Engineering an antibody Fv against an EfeO-type cupredoxin-like protein

The target was the EfeO-type cupredoxin-like domain-containing protein from Azospirillum: MSAAASPTLAGDDPSFIIEFNDGTMSPQRLEVPADTRFELRLVNKGRTPAEFESLPLRKEKVLAPESESFMVIKGLDPGEYPFFDDFHPEAPPAVLVAK

The starting heavy chain (HC) and light chain (LC), each numbered sequentially, were: VH: EVQLQESGPSLVKPSQTLSLTCSVTGDSVTRNYWSWIRKFPGNKLEYMGYIGLLGDTGYHPSLKSRISITRDTSKNQYYLQLNSVTTEDTATYYCARFAFDYWGQGTSVTVSS VL: DIVLTQSPATLSVTPGDSVSLSCRASQSIDEKLHWYQQKSHESPRLLIKYVKYLESGIPSRFSGSGSGTDFTLSINSVETEDFGMYFCQQKSSQLYTFGGGTKLEIK

Co-folded model of the target and the binder:
Amino acid sequence: MSAAASPTLAGDDPSFIIEFNDGTMSPQRLEVPADTRFELRLVNKGRTPAEFESLPLRKEKVLAPESESFMVIKGLDPGEYPFFDDFHPEAPPAVLVAK
Amino acid sequence: EVQLQESGPSLVKPSQTLSLTCSVTGDSVTRNYWSWIRKFPGNKLEYMGYIGLLGDTGYHPSLKSRISITRDTSKNQYYLQLNSVTTEDTATYYCARFAFDYWGQGTSVTVSS
Amino acid sequence: DIVLTQSPATLSVTPGDSVSLSCRASQSIDEKLHWYQQKSHESPRLLIKYVKYLESGIPSRFSGSGSGTDFTLSINSVETEDFGMYFCQQKSSQLYTFGGGTKLEIK
Repeated sequence: MSAAASPTLAGDDPSFIIEFNDGTMSPQRLEVPADTRFELRLVNKGRTPAEFESLPLRKEKVLAPESESFMVIKGLDPGEYPFFDDFHPEAPPAVLVAK
Repeated sequence: EVQLQESGPSLVKPSQTLSLTCSVTGDSVTRNYWSWIRKFPGNKLEYMGYIGLLGDTGYHPSLKSRISITRDTSKNQYYLQLNSVTTEDTATYYCARFAFDYWGQGTSVTVSS
Repeated sequence: DIVLTQSPATLSVTPGDSVSLSCRASQSIDEKLHWYQQKSHESPRLLIKYVKYLESGIPSRFSGSGSGTDFTLSINSVETEDFGMYFCQQKSSQLYTFGGGTKLEIK
């Protein structure tokens, strides 16, 4: 009952979306799997630049107006990982919650 | 509108602890990251460290043994403590929001006997 | 440590001149460089984020360029209010190093 050993392809990762819109981030609380690699898709719908920045993740991505990007996050320990938009610092920080 | 204001002594003796307060209005110390920066004579700026949303801190490695950044959420203030100061710690001290879009006016501190 | 070297240390100009201020990083910082102005007796003022994104309220005569290790702040037609210190800052590492500054002064 041995399955053939196949490499796991990057396209099999769970994928989550964060939207930015001229000083808003949605969702404000995003649940992601702990200890699991996942893709984070970043969508800037606004007419101003935006940024995903998280100090505990050590991740940063600048988004041009009306653009998209993505990043791969390697397995996170369970916990909360705040992120913010440095182009819109008045916006409330959001959080990734790894469970 | 976000405003930051530093307060504390202007003169501290060597080997003592420098203690400064940053009072924040127009934002919450629990809803952002907050920094301390200093400017030495001769216009050199040094990032000292931060305190974040969860009370988490990060410090410049050269200061890690002497620095403490704390907060009081009920007063909407955060604090700098720098132990065992020397004349090399003479500087203007600034508090700033982590995006560096808002700074306090700065407070001049001289370390002298 | 990432070292930011600004040049020249002092730049003397007449109002109306166009100028460029240099910032060089000791290693690549991609585009993670910001520019600040500090006038006498004032706190630093953020001018430009990430090389080229002008902050709200900053006049369009300011612009930035560069990537990797070599960065430039340009002021087209200097105004009397522009005299003061200019600092670059990197955010590629958690140390957030500042350059030594360029003093822009009236000739």

All structures and binding effects here were computed, not measured, and may be mistaken.

The first trial made the changes HC Y33L and HC L54G. HC Tyr33 had rested against target Leu55 and Phe84, and HC Leu54 against target Pro82. Predicted affinity was far lower, and the starting design remained the parent sequence. The complex could not be modelled reliably, but both changes removed side-chain bulk that had probably covered these nonpolar target residues.

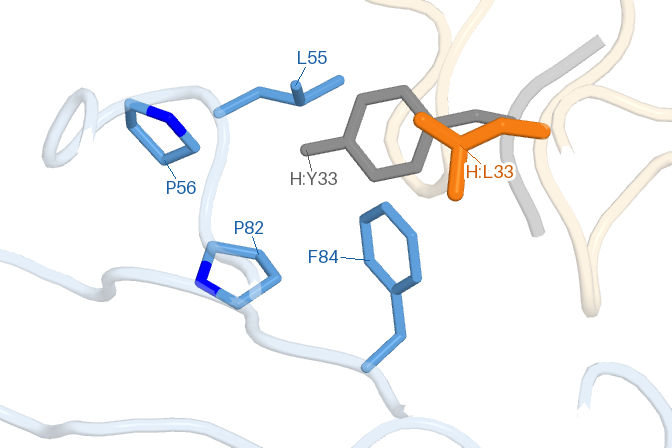
HC Y33L is shown with the old side chain in gray, the new one in orange, and target Leu55, Pro56, Pro82 and Phe84 in blue. In every panel, a dashed line is a polar contact in that particular model; the description keeps to bonds found in a majority of the models.

The second trial combined HC R97I and HC D101W, at CDR-H3 positions that both touched target Pro89. The pair was predicted to impair binding and was dropped. HC Trp101 lay against target Asp86 and Pro89 and hydrogen-bonded to the former, but HC Ile97 made no lasting contact and HC Ala99 came away from the proline. The new contacts apparently did not repay the disturbance to the loop.

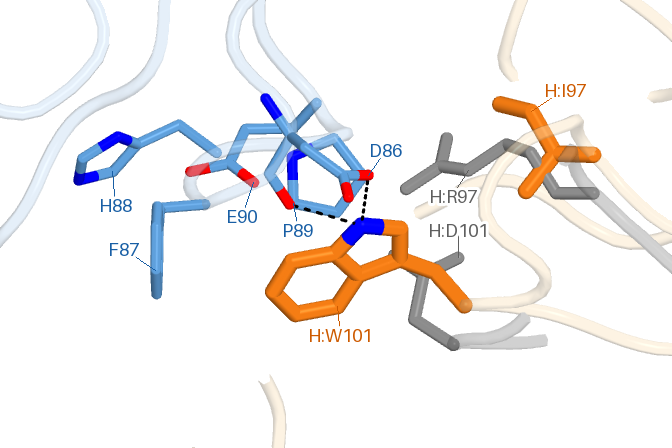
HC D101W and HC R97I are shown with target Asp86, Phe87, Pro89 and Glu90.

In the third trial, HC N32R replaced an asparagine that only grazed target Pro89, and LC S92I a serine with no stable target contact. This design came out ahead in the prediction and became the parent sequence. HC Arg32 hydrogen-bonded to the backbone of target Glu90 and Ala91, while LC Ile92 stayed unengaged and HC Arg97 left target Pro89. Arginine's long reach toward backbone carbonyls was the likelier source of the gain, although neither change was tested alone.

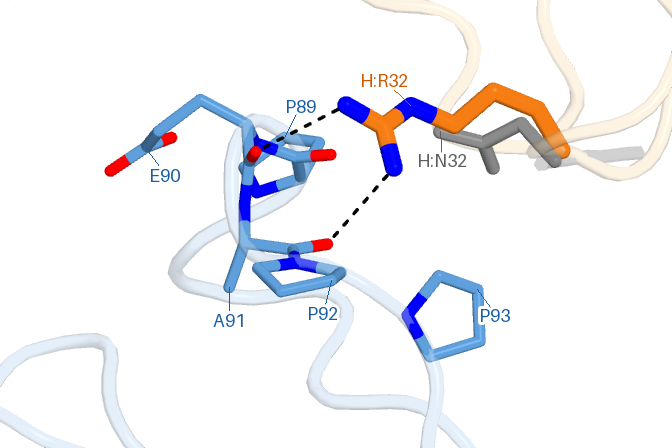
HC N32R is shown beside the target loop from Pro89 to Pro93.

The fourth trial introduced LC Y50K and LC K91N. LC Tyr50 had hydrogen-bonded to target Glu51 and Glu60 while leaning on Val62 and Phe87, and LC Lys91 had formed salt bridges with target Glu53 and Asp86. The result was a poorer predicted binder and was not kept. LC Lys50 paired with target Glu51 and still touched Phe87, but LC Asn91 only brushed target Glu53 and Glu60. The new ion pair probably could not replace both the aromatic ring and the original positive charge.

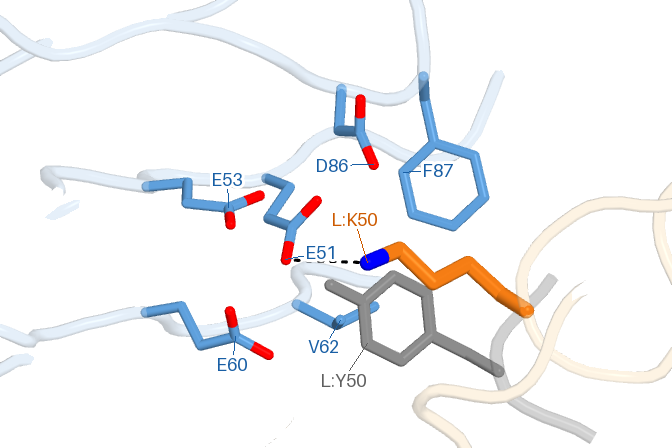
LC Y50K is shown with target Glu51, Glu60, Val62 and Phe87.

The fifth trial, HC Y33D with HC F98L, exchanged aromatic residues that both lay against target Leu55 and Phe84. It fell far behind in the prediction and was discarded. No dependable binding geometry emerged. A carboxylate is costly to bury beside nonpolar groups, and leucine offers less surface than phenylalanine, so either change could have contributed.

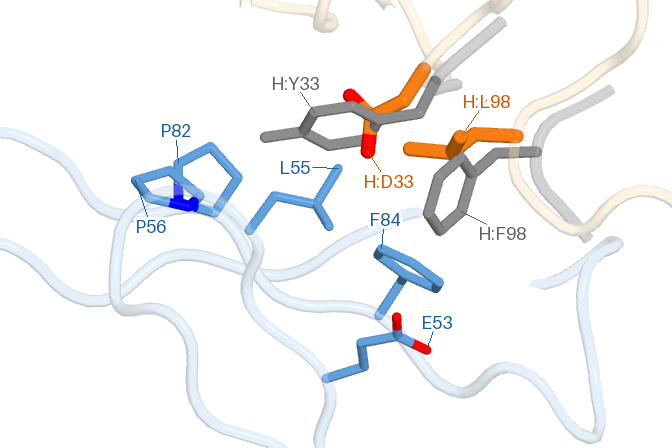
HC Y33D and HC F98L are shown with target Glu53, Leu55, Pro82 and Phe84.

The sixth trial paired HC Y50F with LC Y50D. The HC tyrosine had touched target Leu55, and the LC tyrosine target Glu51, Glu60, Val62 and Phe87. Predicted affinity was lower, so the parent sequence stood. HC Phe50 preserved its contact, whereas LC Asp50 put a negative charge near target Glu51. Repulsion and the missing ring were the likely causes, even though LC Lys32 gained a salt bridge to that glutamate.

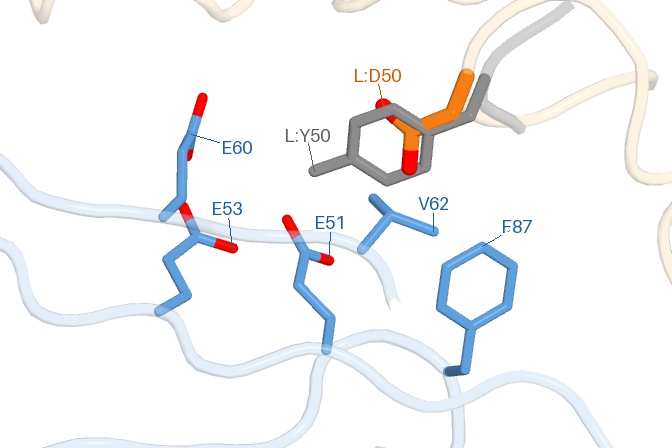
LC Y50D is shown among target Glu51, Glu53, Glu60, Val62 and Phe87.

In the seventh trial, HC A99K replaced an alanine lying on target Pro89, and LC Y50R replaced the tyrosine bonded to target Glu51 and Glu60. Together they were predicted to impair binding severely, and neither was retained. The model gave no trustworthy placement from which to read contacts. Extra positive charge was evidently not enough for this acidic surface, perhaps because the long side chains fitted poorly.

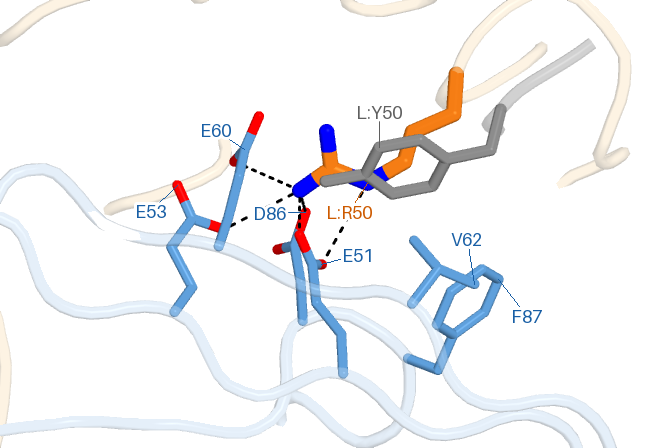
LC Y50R is shown with target Glu51, Glu60, Val62 and Phe87.

The eighth trial made HC L53I, at a leucine touching target Pro82 and Pro93, and HC F98Y, at the ring against target Leu55 and Phe84. This was a better predicted binder, and both changes were carried forward. Each new residue kept the old packing, and HC Tyr98 added a hydrogen bond to target Glu53. A hydroxyl plausibly suited the boundary between nonpolar and acidic surface, though the shape of isoleucine may also have helped.

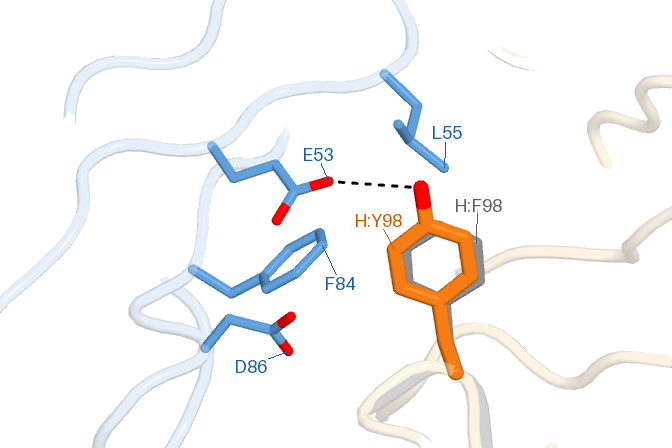
HC F98Y is shown with target Glu53, Leu55, Phe84 and Asp86.

The ninth trial restored starting residues through HC R32N and HC I53L. In the parent sequence, the arginine bonded to the backbone of target Pro89, Glu90 and Ala91, and the isoleucine touched target Pro82 and Pro93. The reversion came out behind in the prediction and was set aside. HC Leu53 still met both prolines, but HC Asn32 scarcely reached target Pro89, and LC Gln94 lost a hydrogen bond to target Arg58. As in the third trial, the pattern suggested that the arginine's backbone bonds mattered.

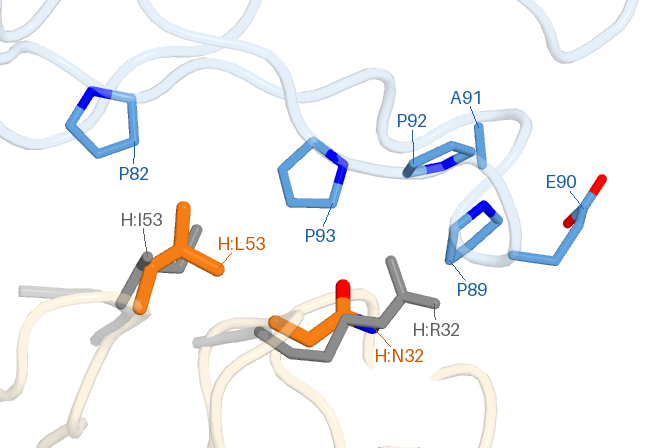
HC R32N and HC I53L are shown with target Pro82 and Pro89 through Pro93.

The tenth trial joined HC I53V, again beside target Pro82 and Pro93, with LC K32I, where lysine lay along target Glu60. Predicted affinity fell, leaving the parent sequence unchanged. The shorter HC Val53 reached only target Pro82, and LC Ile32 hardly met target Glu60. HC Arg32 also lost its packing against target Glu90, HC Arg97 its salt bridge to that residue, and HC Tyr98 its bond to target Glu53. Both reduced reach and the removal of a charge beside a glutamate may have counted.

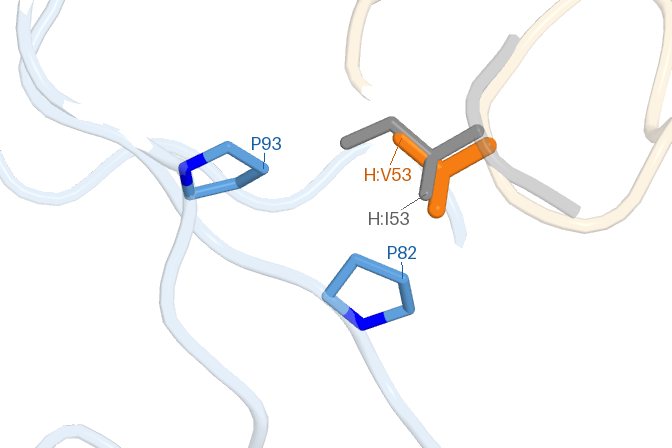
HC I53V is shown with target Pro82 and Pro93.

The eleventh trial brought in HC A99S, where alanine touched target Pro89, and LC S93N, where serine had no persistent contact. The changes were predicted to improve binding, and both entered the parent sequence. HC Ser99 kept the proline contact and hydrogen-bonded to target Asp86, which also gained a salt bridge from LC Lys49. LC Asn93 remained unengaged, LC Gln94 switched its hydrogen bond from target Arg58 to the Leu55 backbone, and HC Tyr98 lost its bond to target Glu53. A small donor beside target Asp86 was a plausible explanation, but an indirect effect of the LC change could not be excluded.

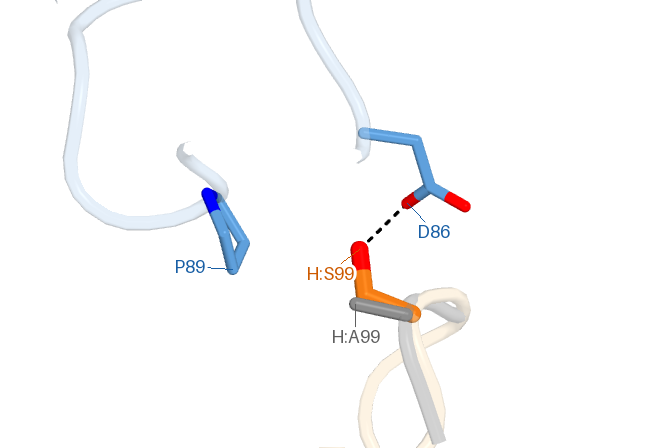
HC A99S is shown with target Asp86 and Pro89.

The twelfth trial tested HC Y50S and LC K49H. The tyrosine had covered target Leu55, while the lysine, a framework residue, held both the backbone and carboxylate of target Asp86 and touched Phe87. The design was a much poorer predicted binder and was rejected. HC Ser50 made no stable contact, and LC His49 retained only target Phe87. Histidine is shorter than lysine and mostly neutral, which probably explained the release of Asp86. New contacts elsewhere, including HC Leu54 with target Glu80, did not compensate.

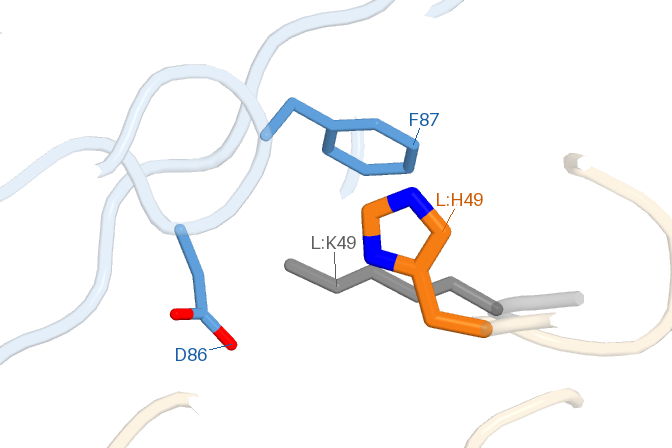
LC K49H is shown with target Asp86 and Phe87.

In the thirteenth trial, HC S99R replaced the serine contacting target Asp86 and Pro89, and LC K91Y the lysine bridging target Glu53 and Asp86. Predicted affinity dropped sharply, and the parent sequence was kept. HC Arg99 formed a salt bridge to target Asp86, but LC Lys49 lost its own, and LC Tyr91 merely skimmed target Glu51, Glu60 and Val62. The arginine seemed unable to stand in for the lysines, suggesting that the placement of charge mattered.

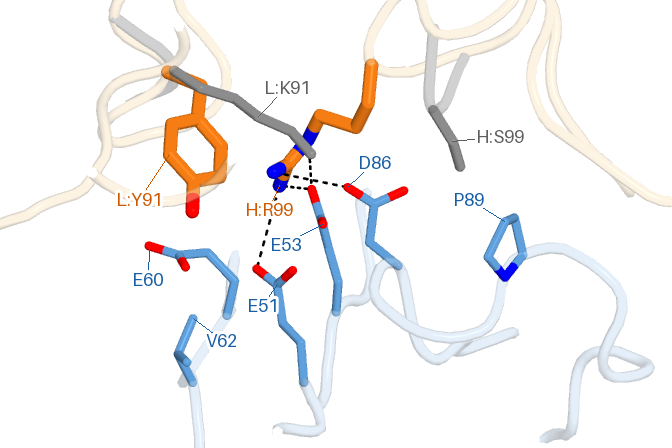
HC S99R and LC K91Y are shown with target Glu51, Glu53, Glu60, Asp86 and Pro89.

The fourteenth trial combined HC Y98F, at the ring on target Leu55 and Phe84, with LC N93D, at a position without lasting contact. It came out behind in the prediction and was not adopted. HC Phe98 packed as before and LC Asp93 stayed unengaged, but LC Gln94 lost its bond to the target Leu55 backbone. Contacts at the changed positions did not explain the result, although added negative charge may have been unfavorable near an acidic site.

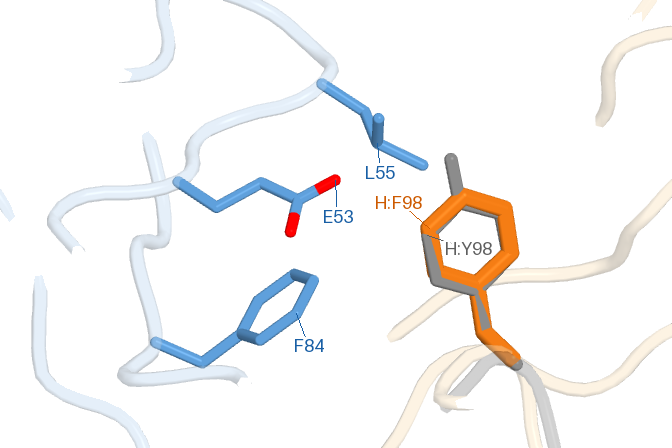
HC Y98F is shown with target Glu53, Leu55 and Phe84.

The fifteenth trial made HC D56K and HC Y102T. The aspartate had lightly touched target Pro56, and the tyrosine had hydrogen-bonded to target Glu90. The pair was predicted to impair binding greatly and was dropped. Neither new residue held a target contact. Threonine was probably too short to reach the glutamate, but that loss alone did not clearly account for so large an effect.

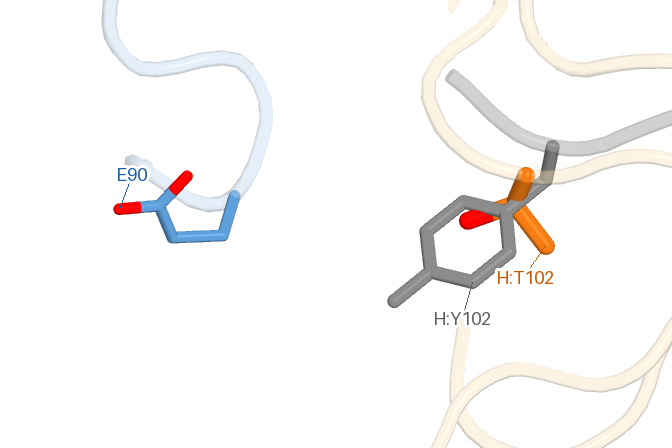
HC Y102T is shown with target Glu90.

The best design was therefore that of the eleventh trial, a far better predicted binder than the start, with a confidently modelled interface. It carried HC N32R, L53I, F98Y and A99S together with LC S92I and S93N: VH: EVQLQESGPSLVKPSQTLSLTCSVTGDSVTRRYWSWIRKFPGNKLEYMGYIGILGDTGYHPSLKSRISITRDTSKNQYYLQLNSVTTEDTATYYCARYSFDYWGQGTSVTVSS VL: DIVLTQSPATLSVTPGDSVSLSCRASQSIDEKLHWYQQKSHESPRLLIKYVKYLESGIPSRFSGSGSGTDFTLSINSVETEDFGMYFCQQKINQLYTFGGGTKLEIK

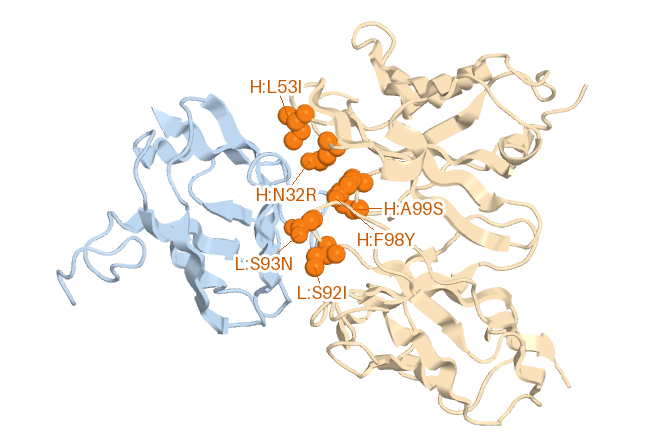
The final complex is shown with the target in pale blue, the binder in pale orange, and side chains that differ from the start as orange spheres.

Taken together, the predictions favored a binder that covered the target's nonpolar patches and met its acidic residues with well-placed donors. They favored aromatic rings at HC 33, 50 and 98 around target Leu55 and Phe84, and aliphatic side chains such as HC Ile53 and Leu54 over target Pro82. On the acidic surface they favored lysines at LC 32, 49 and 91, facing target Glu60, Asp86 and Glu53, with LC Tyr50 supplying both hydrogen bonds and packing. Along the target loop from Asp86 to Ala91, they preferred a long donor in HC Arg32, a small one in HC Ser99, and HC Tyr102 beside target Glu90.

Because changes came in pairs, each of these preferences remained an inference. The predictions disfavored designs that removed the aromatic rings or those LC lysines, placed acidic residues at HC 33, LC 50 or LC 93, or substituted long basic side chains at HC 99 or LC 50.